# Editing a minibinder against a Hymenobacter lipocalin-like protein

A loop arginine is the most distinctive residue of this site on a lipocalin-like domain-containing protein from Hymenobacter, offering a positive charge, a long side chain to lean on and backbone groups for hydrogen bonds.

Target sequence: MPRFLSLLLLSLTLLTAACKKEESKPKPSIEGRWTLKELVDYEYDAEGKLLTQKSDSSPAALYFYTVISKDSILFYDVKDNSPLGGDKLTYLSSDTFTYSSVTVVVKELTDHKLVLRYPSRNRTAGRPYHEFEDVYSR

Starting minibinder, 91 residues: GRRRRIPIYKYEYTSVINAALRDFFGAEIKSVSVSSGGTAEYEGKTYHVARVTVRLGDDIVIFDVYLDSASEDAKKKAAKAVVFNAKRALR

Computed backbone of the complex, before any changes:
Amino acid sequence: MPRFLSLLLLSLTLLTAACKKEESKPKPSIEGRWTLKELVDYEYDAEGKLLTQKSDSSPAALYFYTVISKDSILFYDVKDNSPLGGDKLTYLSSDTFTYSSVTVVVKELTDHKLVLRYPSRNRTAGRPYHEFEDVYSR
Amino acid sequence: GRRRRIPIYKYEYTSVINAALRDFFGAEIKSVSVSSGGTAEYEGKTYHVARVTVRLGDDIVIFDVYLDSASEDAKKKAAKAVVFNAKRALR
Repeated sequence: MPRFLSLLLLSLTLLTAACKKEESKPKPSIEGRWTLKELVDYEYDAEGKLLTQKSDSSPAALYFYTVISKDSILFYDVKDNSPLGGDKLTYLSSDTFTYSSVTVVVKELTDHKLVLRYPSRNRTAGRPYHEFEDVYSR
Repeated sequence: GRRRRIPIYKYEYTSVINAALRDFFGAEIKSVSVSSGGTAEYEGKTYHVARVTVRLGDDIVIFDVYLDSASEDAKKKAAKAVVFNAKRALR
């Protein structure tokens, strides 16, 4: 192949690469600061049937916020920004992670909403149990 | 033997942590112990780490509470943090 044709192909490839900037729409990132908006308590009977669902969005209940990074989840008191808890996080799957022996399921994630679900830790067959959600916005 | 000085805030925090846990979770808790988890740094501030171990039936749950002083304000923060962590770790 002639050298000038090779240079033209290289130049065209470079121009195409430079012009090819449209990326697929990025998925929402879980990272950042999230404001607590609601706490939800789900009570189930032994068979997994929902018995009650109690929601609390009162100012007294909304006393913390979370900051999530690539390798940590931290919780802070809204009053004075003091740390309440958190730890390094480890993903078990794309929507499930752990920190400090706590399992968390990401039930919903958009650009401005995050729902973290906390499965029952010590569910015993034949007994009622609770699951909880923290509902955040940003 | 040699005697090591135990930080005074450890005894004060152990009582506060135990009281907060038993007030919220009652007789289900068999034991609570508090040990040092070292130090942690957040936003340029250093915290002492109280590692809380809770025995519940045959299960053991461990979580950390961050402490910056032995003041009454810091004790109130510790109690609040204990309940926060326990609600997520024990449920």

All structures and outcomes here come from computed models of the complex, and none is measured.

That arginine is target R121, which starts out salt-bridged to binder D59. The binder's helix 2 supplies most of the interface: F84 sits among target Y63, F64, F75 and L84, while binder K77, K80 and R88 pair with target D80, D77 and D134, respectively. This starting design is the current lead.

## 1. L90->Q and R91->E

With L90->Q and R91->E, predicted binding is sharply reduced. Binder L90 only grazes the target, but the terminal R91 hydrogen-bonds to target R121, backbone to backbone. E91 still rests on target F132 but loses that bond, and binder D59 lets go of target R121 and N122. The charge reversal is the likelier cause, though it is not isolated.

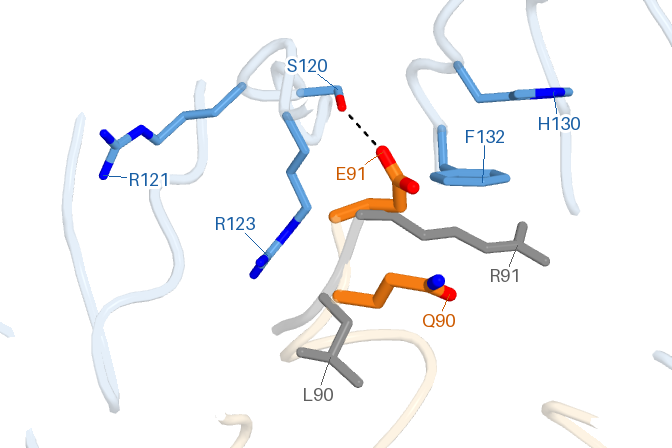
R91->E and L90->Q near target R121 and F132, with old side chains gray, new ones orange and target residues blue. Dashes in these pictures mark polar contacts in a single prediction; a bond that most other predictions lack is treated as absent in the text.

## 2. A81->E and R88->Q

The design carrying A81->E and R88->Q scores far below the current lead. Neutral Q88 loses the salt bridge to target D134 and most of arginine's packing, while E81 puts a carboxylate against hydrophobic target L84. Either could be costly, and the binder shifts position.

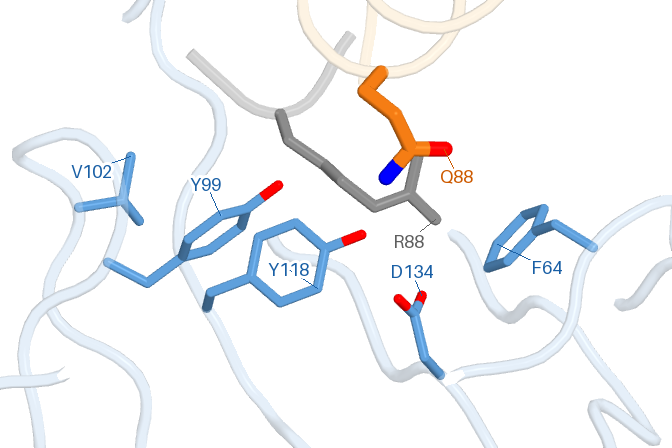
R88->Q near target F64, V102, Y118 and D134.

## 3. F84->K and R88->G

Combining F84->K with R88->G makes the modelled interaction much weaker. The binder cannot be placed reliably, so there are no new contacts to read. Plausibly, lysine suits the target's aromatic patch poorly, while glycine removes the bridge to target D134 and loosens helix 2.

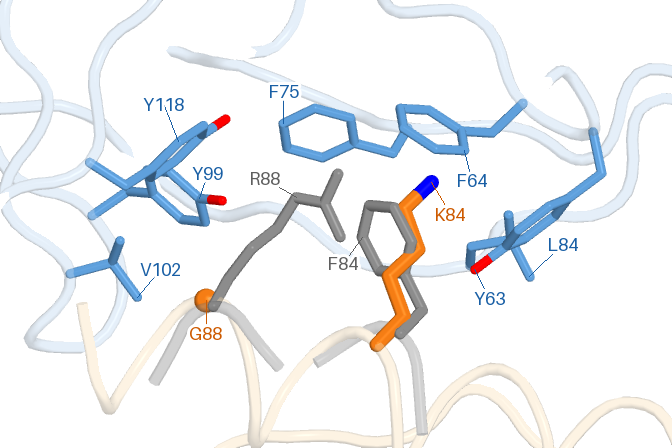
F84->K and R88->G laid onto the earlier pose, near target Y63, F64, F75 and L84.

## 4. R4->I and K77->Q

R4->I and K77->Q greatly improve predicted binding, and this design becomes the current lead. Position 4, in strand 1, has no lasting target contact before or after. Q77 stays against target S82, exchanging lysine's salt bridge with target D80 for a hydrogen bond to the backbone of target P83.

The binder also resettles. Its Y42, Y47 and D59 lose contacts, while its T14 bonds to the backbone of target G86 and its F25 meets target R121 and N122. The new fit may explain the gain, but neither edit can be credited alone.

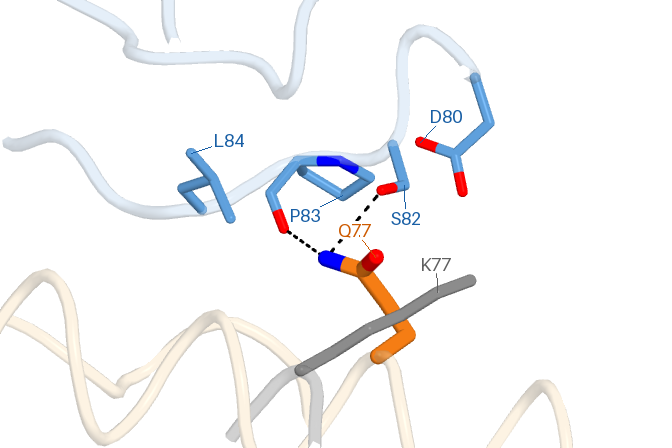
K77->Q beside target D80, S82 and P83.

## 5. A89->E and R91->L

A89->E with R91->L ranks lower than the current lead. E89 gains a salt bridge to target R121, and L91 still holds that loop's backbone and touches target F132. However, leucine cannot make arginine's hydrogen bond to target Y118, a loss that may outweigh the new charge pair.

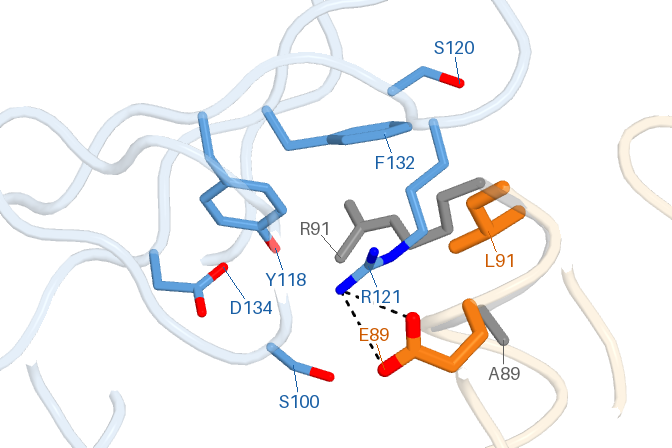
R91->L and A89->E near target Y118, R121 and F132.

## 6. S15->L and R91->Y

The pair S15->L and R91->Y is predicted to be very harmful. L15 loses serine's faint contact with target D87. Y91 lies against target F132 but gives up the bonds to target Y118, S120 and R121. The binder moves, losing contacts at its T14 and F25, which suggests that packing alone at position 91 is insufficient.

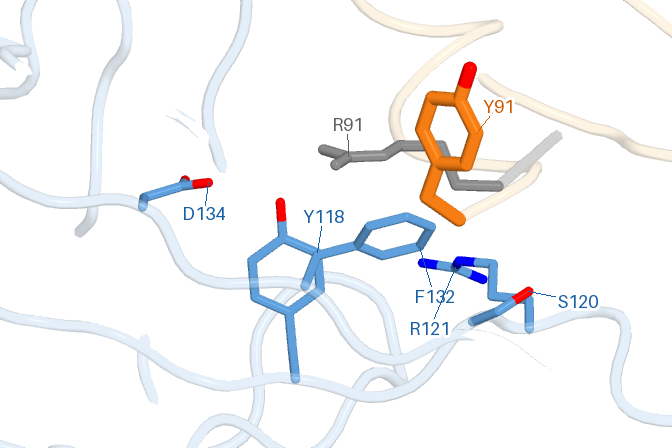
R91->Y among target Y118, S120, R121 and F132.

## 7. Y11->Q and R88->V

After Y11->Q and R88->V, the modelled interaction gets weaker. Loop position 11 has no stable partner on the target either way. In the current lead, R88 bonds to target Y118 and D134, whereas short, nonpolar valine only brushes target R121, which probably explains the decline.

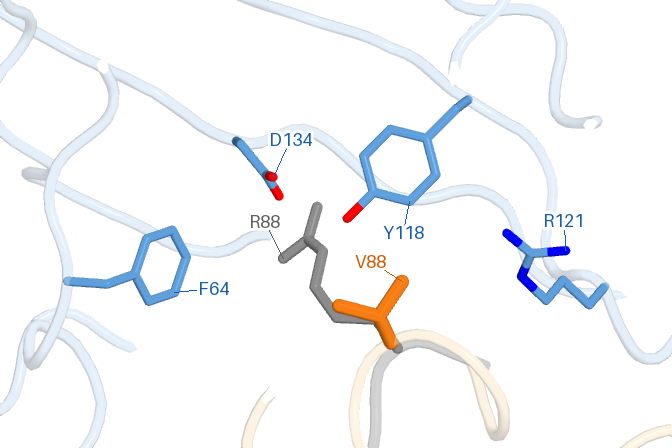
R88->V near target Y118, R121 and D134.

## 8. N85->Q and A89->L

N85->Q plus A89->L scores far below the current lead. Binder N85 hydrogen-bonds to the backbone of target L84, but glutamine, one carbon longer, rests on target G85 instead. L89 adds only glancing contact. The extra bulk on helix 2 may drive the accompanying shift, which breaks contacts at binder T14 and F25.

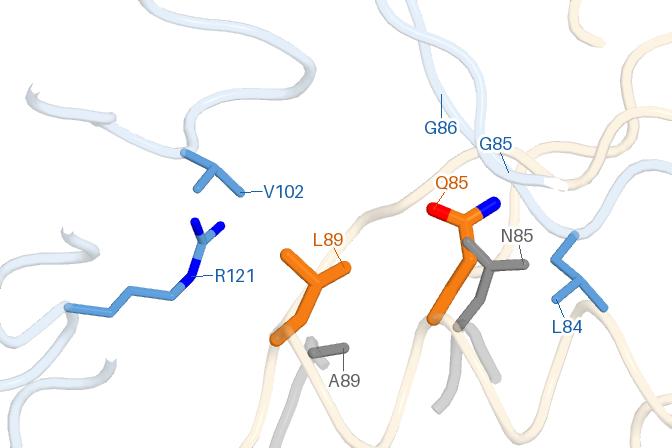
N85->Q and A89->L near target L84, G85, V102 and R121.

## 9. R3->E and F25->R

With R3->E and F25->R, predicted binding is improved, and both edits join the current lead. Position 3 in strand 1 makes no steady contact in either form. In its loop, R25 lies against target R121 and N122 as phenylalanine did, but brings like charges together. The contacts do not explain the gain.

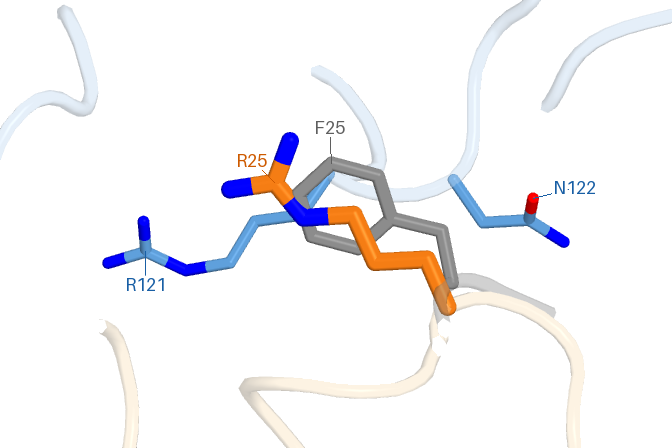
F25->R beside target R121 and N122.

## 10. K80->Y and R88->Y

K80->Y together with R88->Y ranks much lower than the current lead. Binder K80 loses its salt bridges to target D77 and D80. Y88 makes a backbone hydrogen bond to target R121 but drops the links to target Y118 and D134. These acidic spots appear to prefer positive partners to neutral rings.

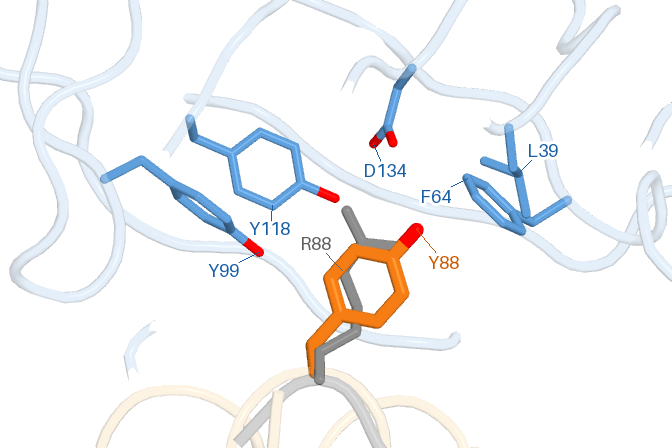
R88->Y near target F64, Y118 and D134.

## 11. G26->N and Q77->Y

G26->N and Q77->Y leave predicted binding essentially unchanged, so the current lead stays. Loop residue N26 adds a backbone hydrogen bond to target N122, while Y77 remains on target S82 but loses glutamine's bond to target D80. The changes may offset each other, or both may matter little.

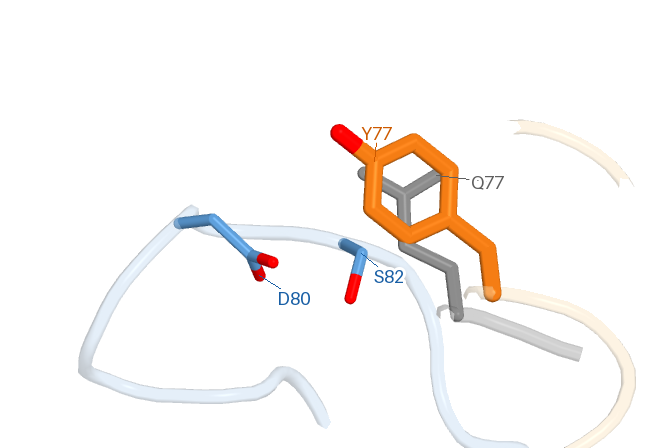
Q77->Y beside target D80 and S82.

## 12. K76->R and Q77->K

The combination of K76->R and Q77->K is predicted to be harmless, though it is not carried forward. R76 reaches target D80 with a new salt bridge, as K77 loses the hydrogen bond to it and stays on target S82. Glutamine at 77 thus seems dispensable, at least with arginine next door.

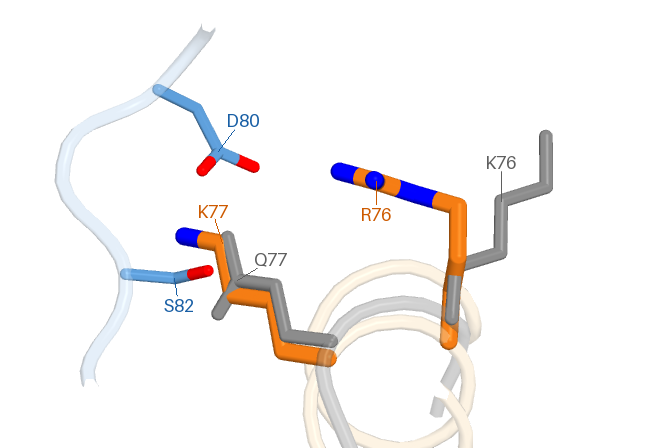
Q77->K and K76->R beside target D80 and S82.

## 13. Y13->L and R88->K

Y13->L and R88->K reduce predicted binding. Position 13 in helix 1 only skims the target either way. K88 keeps the bridge to target D134 and touches target F75, but loses the hydrogen bond to target Y118. Charge alone may not replace arginine's broad guanidinium group, which can serve both partners.

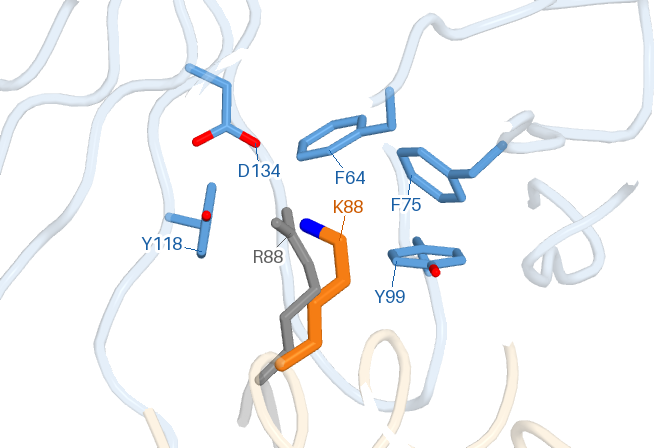
R88->K among target F75, Y118 and D134.

## 14. F84->V and R91->A

With F84->V and R91->A, the modelled interaction gets far weaker. V84 reaches target Y63 but no longer target F64, F75 or L84, and A91 retains only a backbone bond to target S120. Both smaller side chains give up much of their contact, so their shares of the loss cannot be separated.

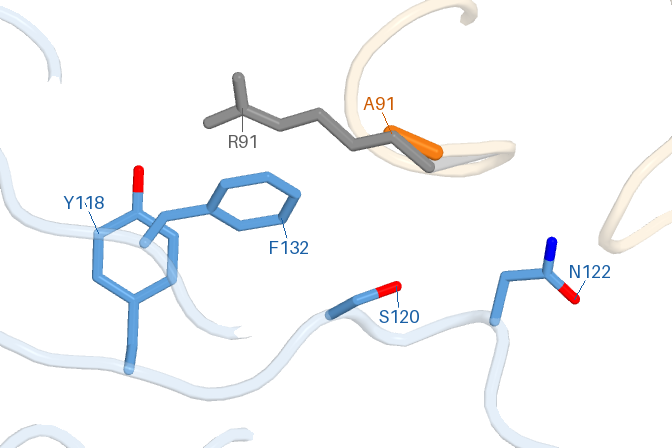
R91->A near target Y118, S120, N122 and F132.

## 15. E12->D and I62->T

The design with E12->D and I62->T ranks far lower than the current lead. Neither position steadily touches the target before or after, yet binder N18 and R91 lose contacts with target R121 and N122, respectively. The effect looks indirect, perhaps because polar threonine in strand 4 disturbs the binder's own packing.

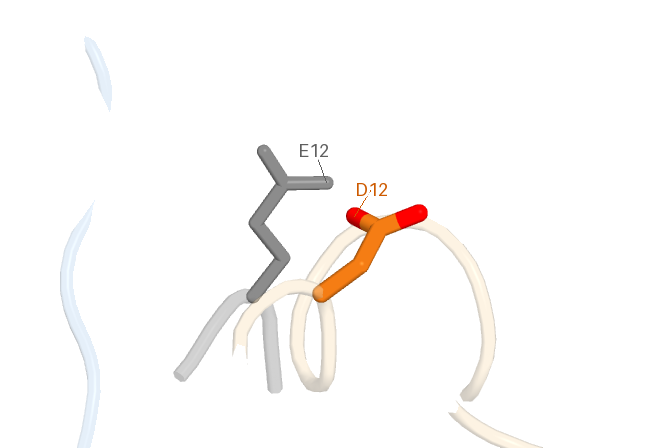
E12->D, with no target residue close enough to be drawn.

## 16. Y11->W and T14->S

Y11->W alongside T14->S is predicted to be strongly harmful. W11, like the tyrosine, finds no lasting target contact. S14 in helix 1 keeps threonine's hold on target G86 and even adds packing and a hydrogen bond with target Y99. These contacts leave the drop unexplained.

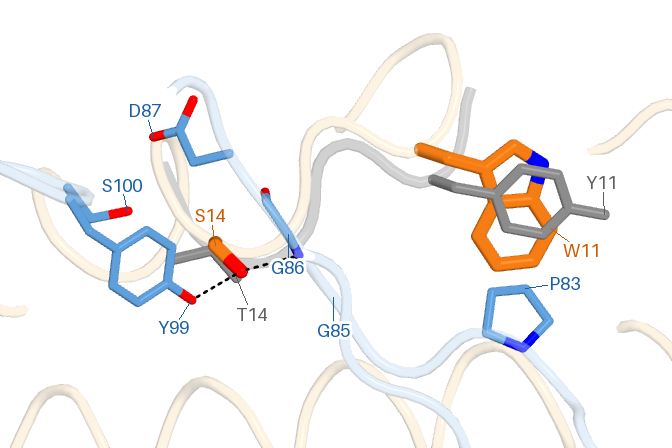
T14->S and Y11->W with target G86 and Y99.

## 17. N18->L and G26->R

N18->L with G26->R scores about level with the current lead, which is retained. L18 in helix 1 loses asparagine's hydrogen bond to target S100, but stays against target R121 and adds a backbone bond to it. R26 forms a salt bridge with target D41 and leans on target H130, possibly making up for losses elsewhere.

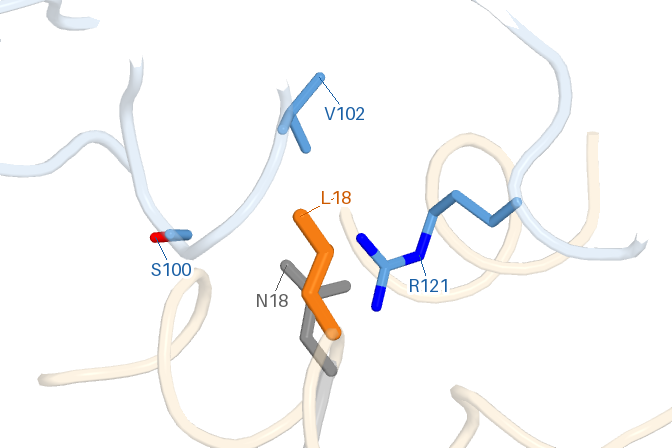
N18->L near target S100, V102 and R121.

## 18. R88->H and A89->D

Under R88->H and A89->D, predicted binding is reduced. D89 pairs with target R121, but the shorter, mostly neutral H88 loses the bonds to target Y118 and D134, and binder N18 loses its contacts too. As in design 5, an acid at 89 apparently cannot repay the loss of a nearby arginine.

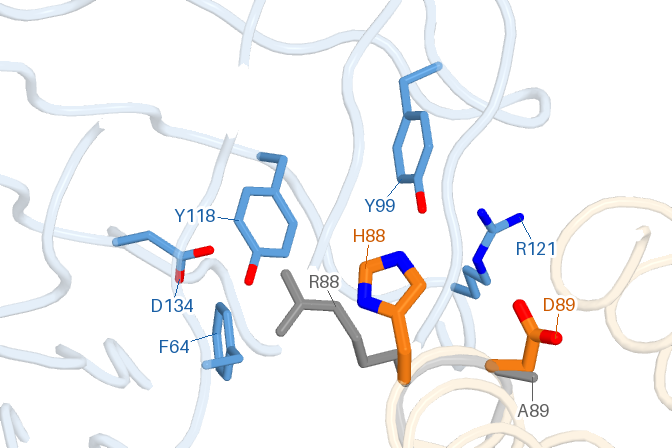
R88->H and A89->D near target Y118, R121 and D134.

## What this target wants from a binder

The best overall is design 9, which carries R3->E, R4->I, F25->R and K77->Q. It ranks far higher than the start, and its interface is predicted with confidence.

Final sequence: GREIRIPIYKYEYTSVINAALRDFRGAEIKSVSVSSGGTAEYEGKTYHVARVTVRLGDDIVIFDVYLDSASEDAKKQAAKAVVFNAKRALR

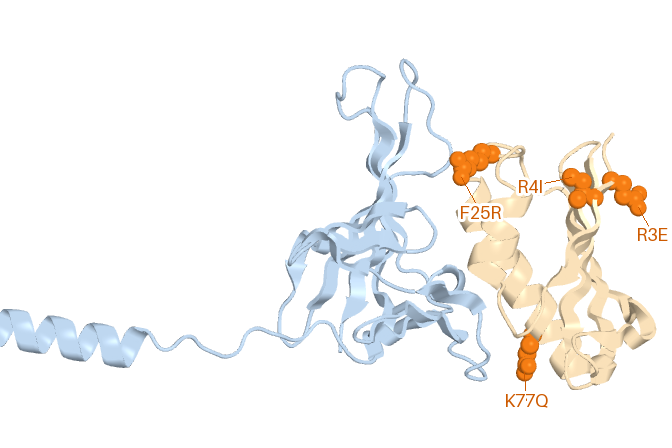
The final complex, with the target pale blue, the binder pale orange and side chains that differ from the start as orange spheres.

The predictions favor an interface carried by helix 2 and the binder's tail. The evidence is most consistent for arginine at 88, bonding to target Y118 and D134, and arginine at 91, holding target Y118, F132 and the R121 loop. Every design replacing either ranks lower, although each also carries another edit. The models likewise favor a large aromatic at 84 for the hydrophobic patch, a positive side chain at 80 for target D77 and D80, and small alanine at 81 and short, polar asparagine at 85 against target L84.

Binder T14, N18 and R25 extend the modelled interface to target G86, S100, R121 and N122. Binder positions 18, 26 and 77 appear to accept varied side chains.

The predictions argue against shrinking or charging binder position 84, neutralizing the partners of target D77 and D134, or trading either key arginine for a salt bridge from position 89. They also counsel care away from the interface, as at binder E12 and I62, where a pair of edits greatly weakens predicted binding without any steady target contact.